User: The target is an archaeal DUF424 family protein: MSKQKEMYIKEHNLDSGLMVAVCDTELVGKCFVDGELKLEITEGFYKGEEVTEREVIASLKLATIANLVGKRAIKCAVDNNFIADANVIFVDGVPHAQMVKF

The starting nanobody, numbered sequentially along its chain, is: QVQLVESGGGLVQAGGSLRLSCTASGRTSRIYQMAWFRQAPGKEREFLATVSWSSGRTYYMDSVKGRFTISRDKGKNTVYLQMDSLKPEDTAVYYCTATVLDRLSNPYWGQGTQVTVSS

Reply: All structures, gains, losses and neutral outcomes described here are computational estimates, not measurements.

User: What happens in the first trial, with the binder changes Q to A at position 33 and L to V at position 101?

Reply: Computed binding goes down sharply. Q33 in CDR1 normally hydrogen bonds to the backbone of target V88 and F90 and rests against I89, while L101 in CDR3 meets target E36 and L37. The variant has no reliable pose, but alanine's inability to make those bonds is a plausible cause. The starting design remains the parent sequence.

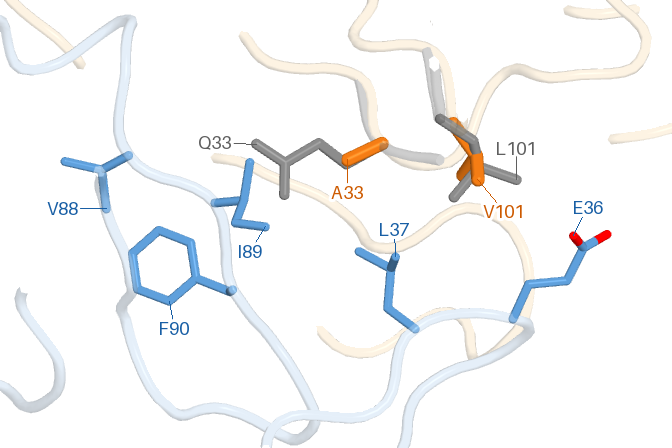
Q to A at position 33 and L to V at position 101 on the parent pose, with old side chains gray, new ones orange and target E36, L37, V88, I89 and F90 blue. Here and below, any dashes link polar atoms that lie close in one sampled model; a bond that most other predictions lack is treated as absent in the text.

User: What about R to S at position 57 with S to P at position 105?

Reply: This is a large predicted gain, and it becomes the parent sequence. In CDR2, position 57 gives up a salt bridge and hydrogen bond to target D92 and now only grazes the surface. In CDR3, proline trades a backbone hydrogen bond to target N87 for packing there. Binder N106 gains a bond to N87, Y32 replaces Q33 against target I89, and binder F47 loses its bond to target D85. Proline may steady the loop, though neither change is tested alone.

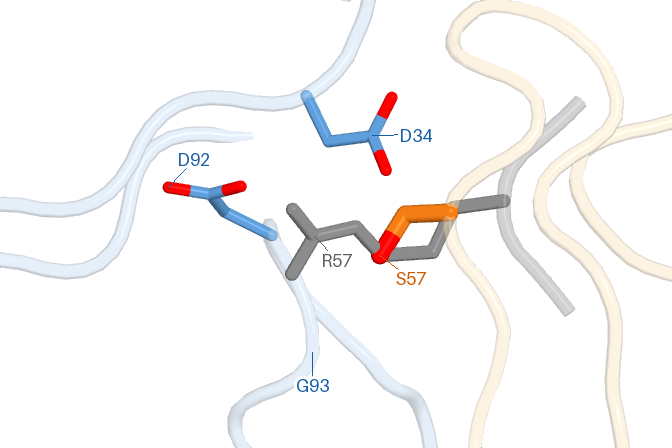
R to S at position 57, with target D34, D92 and G93.

User: And T to A at position 50 with S to K at position 55?

Reply: The modelled interaction gets stronger, so both CDR2 changes carry forward. A50 lies against target F90, as threonine does. Where serine hydrogen bonds to target D34, K55 bonds to it through its backbone, reaches the backbone of target V33 and forms a salt bridge with D92. Binder S57 now engages D92 too, and Y59 meets target P95. A positive charge probably suits this acidic patch.

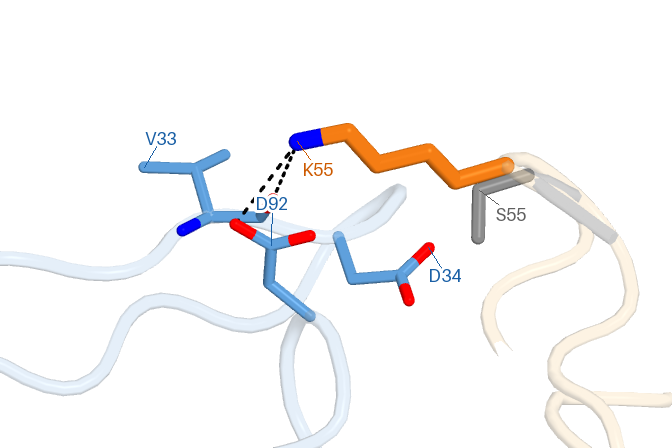
S to K at position 55, with target V33, D34 and D92.

User: How does Q to N at position 33 with S to G at position 57 fare?

Reply: It brings a large predicted loss. In the parent sequence, Q33 bonds to the backbone of target V88 and F90, and S57 bonds to target D92. Asparagine may be too short to reach, and glycine has no hydroxyl, but the variant cannot be placed reliably enough to check.

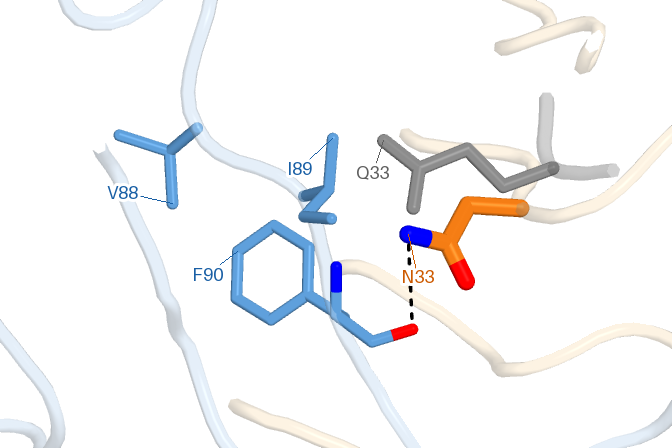
Q to N at position 33, with target V88, I89 and F90.

User: What comes of Y to F at position 32 with T to P at position 58?

Reply: The modelled interaction gets much weaker. In CDR1, F32 keeps tyrosine's packing against target D34, L37, I89 and F90 and adds V91, but lacks the hydrogen bond to the F90 backbone. Binder position 58 loses its faint contact with target G93, and nearby K55 and S57 lose bonds to target D34 and D92. Either the missing hydroxyl or a proline distorting CDR2 could be responsible.

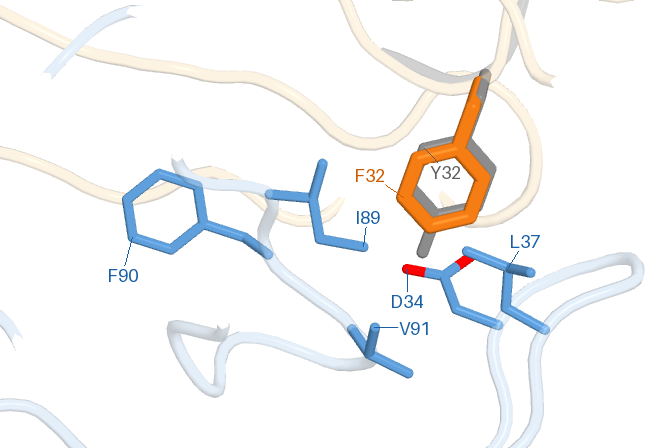
Y to F at position 32, with target D34, L37, I89, F90 and V91.

User: What about Y to R at position 32 with L to F at position 101?

Reply: Computed binding goes far down. Binder Y32 and L101 both normally lean on target L37, and no dependable pose emerges with their replacements. A charge and a bulkier ring may fit poorly around that hydrophobic side chain, despite the acidic residues beside it.

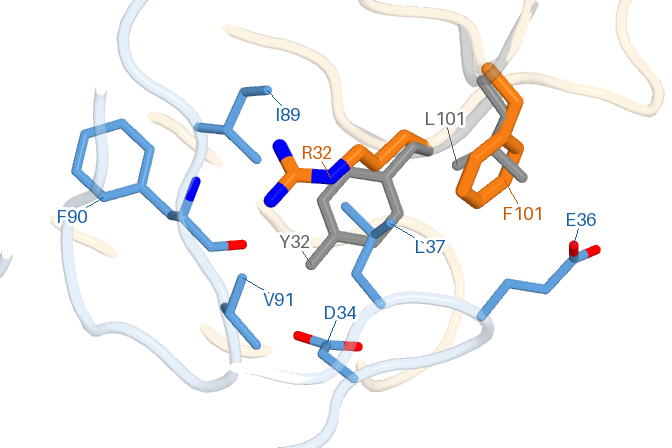
Y to R at position 32 and L to F at position 101 on the parent pose, with target D34, E36, L37 and I89 to V91.

User: And Y to H at position 32 with Y to I at position 59?

Reply: The result is a predicted loss. H32 keeps the bond to the target F90 backbone and still meets D34 and L37, but its smaller ring no longer packs against I89 or F90. In CDR2, I59 retains target F90 and exchanges P95 for G93. Binder S57 lets go of target D92, and framework D62 loses its salt bridge with target K71. Preserving the backbone bond alone appears insufficient.

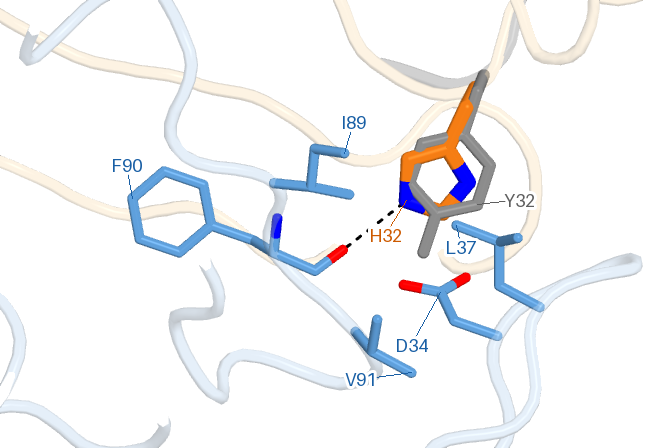
Y to H at position 32, with target D34, L37, I89, F90 and V91.

User: What does S to Q at position 52 with N to S at position 106 do?

Reply: It makes the modelled interaction far weaker, leaving no trustworthy pose. In the parent sequence, S52 in CDR2 hydrogen bonds to target D34, while N106 in CDR3 only brushes target N87. Glutamine may be too long for serine's place, although the two effects cannot be separated.

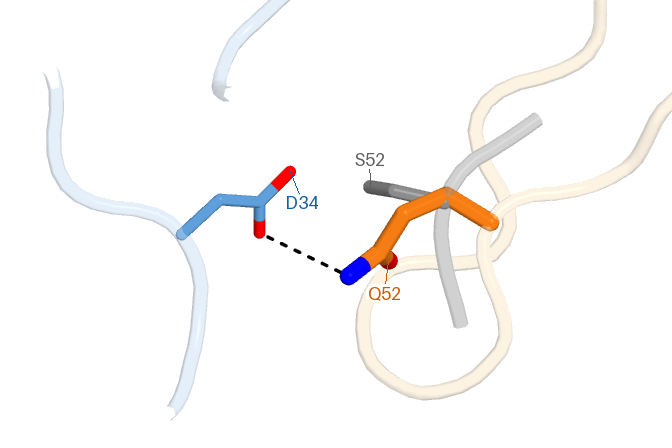
S to Q at position 52, with target D34.

User: How about Y to W at position 32 with N to Y at position 106?

Reply: A large predicted loss follows. W32 still bonds to the target F90 backbone and touches D34 and L37, but its other packing shifts from I89 and F90 to V91. Binder Y106 makes fuller contact with target N87, while binder L104 comes off target I89. The larger rings may disturb the fit along this strand.

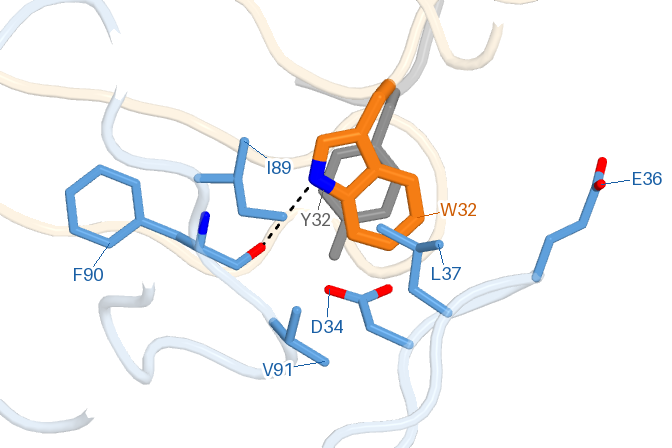
Y to W at position 32, with target D34, E36, L37 and I89 to V91.

User: What happens with R to S at position 30 and Y to G at position 32?

Reply: Computed binding goes down steeply. These CDR1 changes remove the charge that pairs with target E36 and the ring that spans target D34, L37, I89 and F90. The variant's placement is uncertain, so blaming those missing contacts is an inference.

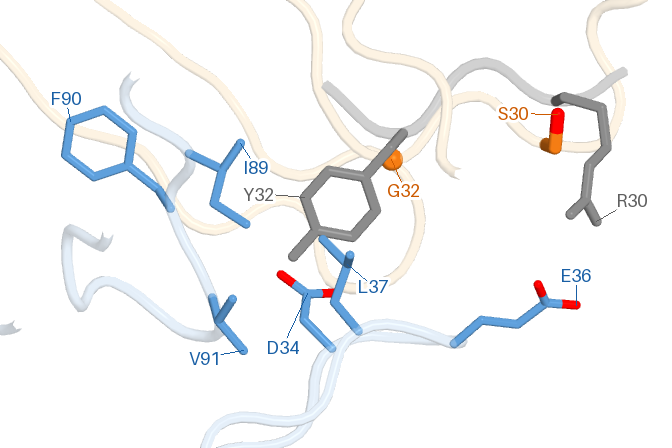
R to S at position 30 and Y to G at position 32, with target D34, E36, L37 and I89 to V91.

User: And P to V at position 105 with N to R at position 106?

Reply: Here the modelled interaction gets much weaker. V105 replaces proline's packing against target N87 with a backbone hydrogen bond, and R106, like asparagine, hardly reaches that residue. Binder Y59 and L104 gain contacts with target G93 and L37, but S57 loses its hold on target D92 and K55 stops packing there. Altering CDR3 may shift how CDR2 sits.

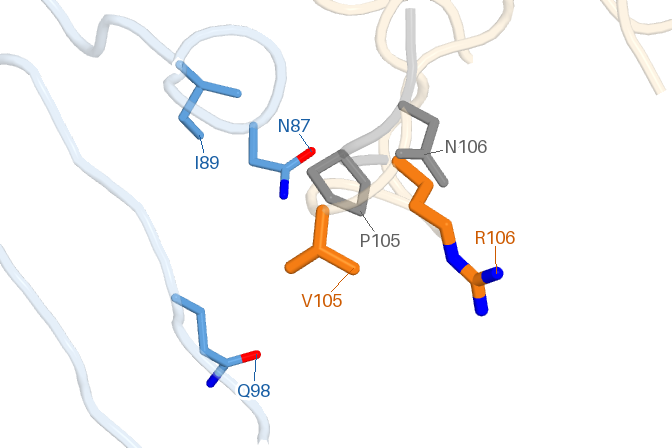
P to V at position 105 and N to R at position 106, with target N87, I89 and Q98.

User: What about Y to L at position 59 with P to L at position 105?

Reply: The predicted loss is large. In the parent sequence, Y59 lies against target F90 and P95, and P105 against target N87. Leucine offers neither a flat ring nor a constrained backbone, which may matter, but there is no reliable pose to show its contacts.

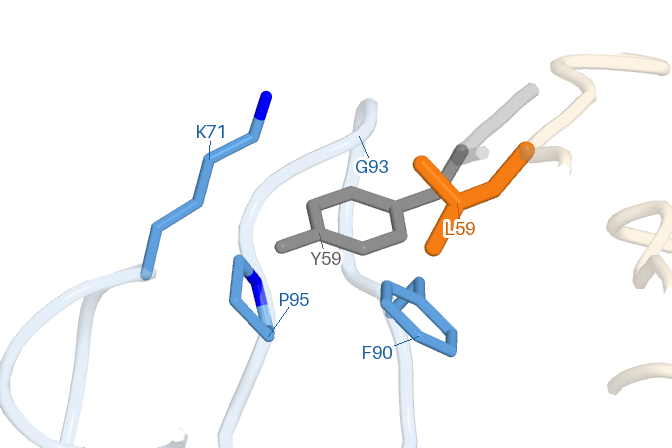
Y to L at position 59, with target K71, F90, G93 and P95.

User: How does R to P at position 30 with P to I at position 105 turn out?

Reply: Computed binding is about level, and the parent sequence stays. P30 forfeits the salt bridge with target E36, while I105 still rests against target N87. Binder Q33, L104 and N106 gain contacts with target I89, L37 and N87, respectively, as Y32 leaves I89 and K55 loses its bond to target D34. Neither the salt bridge nor P105 seems essential, though opposing effects could cancel.

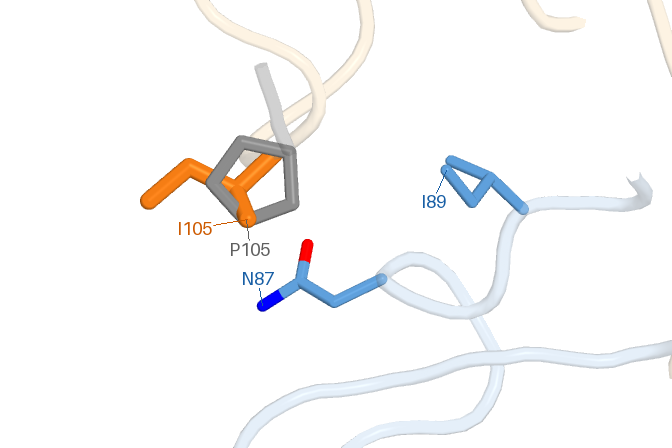
P to I at position 105, with target N87 and I89.

User: And V to T at position 100 with N to D at position 106?

Reply: Computed binding goes up, making this the parent sequence. D106 turns a glancing contact with target N87 into a hydrogen bond, plausibly because its carboxylate is a good acceptor for that amide. Binder P105 adds a backbone bond to N87 and packing against target I89, and binder L104 reaches target L37. Position 100, also in CDR3, has no consistent target contact before or after, so contacts do not reveal its contribution.

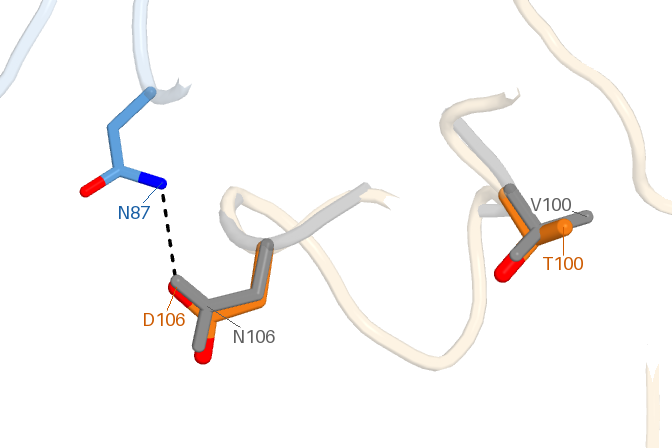
V to T at position 100 and N to D at position 106, with target N87.

User: What comes of L to V at position 104 with P to L at position 107?

Reply: The pair gives a large predicted loss. Binder L104 reaches target L37 and I89, whereas the shorter valine makes no lasting contact. Binder L107 keeps proline's contact with target A86, but P105 and D106 both release target N87. CDR3 seems to loosen, and a new bond from binder Y32 to the target D34 backbone does not compensate.

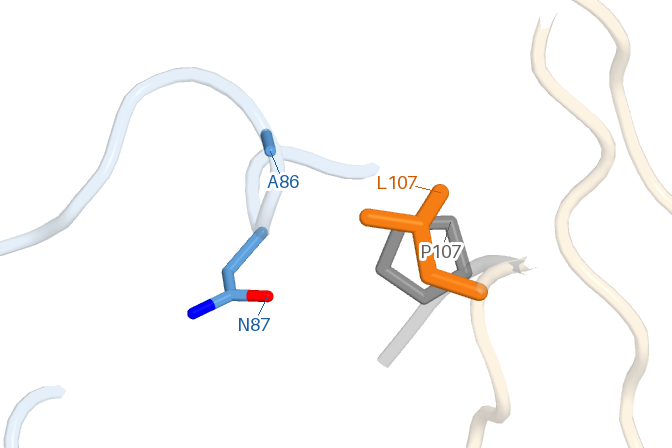
P to L at position 107, with target A86 and N87.

User: What about Y to L at position 32 with L to I at position 101?

Reply: The modelled interaction gets far weaker. Binder L32 keeps only target L37, losing D34, I89 and the F90 backbone bond, while I101 keeps target E36 but loses L37. Binder L104 and P105 also come off target L37 and I89, respectively. This cluster apparently depends on shape as well as hydrophobicity.

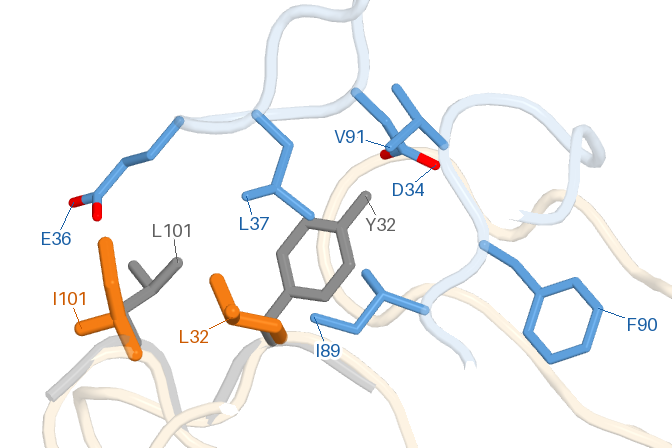
Y to L at position 32 and L to I at position 101, with target D34, E36, L37 and I89 to V91.

User: And Y to W at position 32 with Q to M at position 33?

Reply: Computed binding goes down greatly, and the binder adopts a different pose. W32 now meets target V51, E55 and A58 and bonds to S59, while M33 meets target L18, S59 and L62. The bonds to the target V88 and F90 backbone are gone, suggesting that they help hold the binder at its original site.

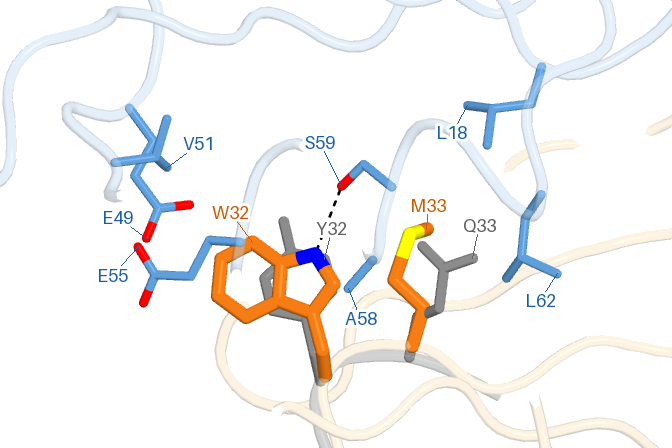
Y to W at position 32 and Q to M at position 33, with the parent binder laid onto the new pose beside target L18, V51, E55, A58, S59 and L62.

User: Which design is best overall?

Reply: The best carries A50, K55, S57, T100, P105 and D106, a large predicted gain over the start with a confidently modelled interface: QVQLVESGGGLVQAGGSLRLSCTASGRTSRIYQMAWFRQAPGKEREFLAAVSWSKGSTYYMDSVKGRFTISRDKGKNTVYLQMDSLKPEDTAVYYCTATTLDRLPDPYWGQGTQVTVSS

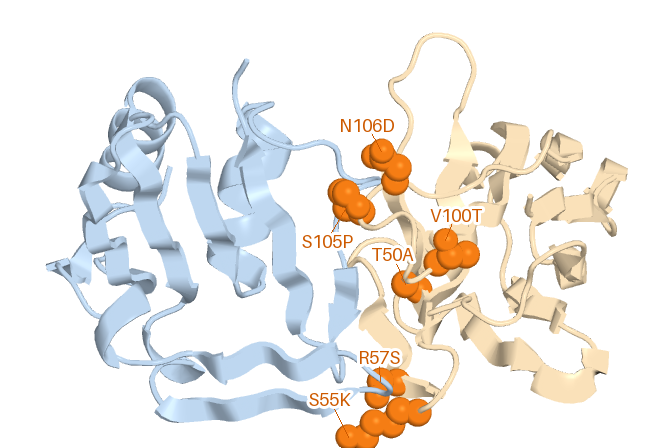
The whole complex, with the target pale blue, the binder pale orange and side chains that differ from the start as orange spheres.

User: What does this target want from a binder?

Reply: The predictions favor hydrogen bonds to the target backbone at V88 and F90, supplied by binder Y32 and Q33, with close packing around them. Binder leucines 101 and 104 cover target L37, while A50 and aromatic Y59 meet target F90. Acidic target D34 and D92 suit small hydroxyls at binder positions 52 and 57 and a lysine at 55. Target N87 suits binder P105 with an acceptor such as D106. Binder F37, R45, F47, P107 and W109 gather around target D85 and A86, though the framework residues among them are untested.

The predictions disfavor replacing binder Y32, Q33 or Y59, lengthening S52, reshaping L101 or L104, and putting proline at 58. Every trial pairs two changes, so these preferences for individual positions remain inferences.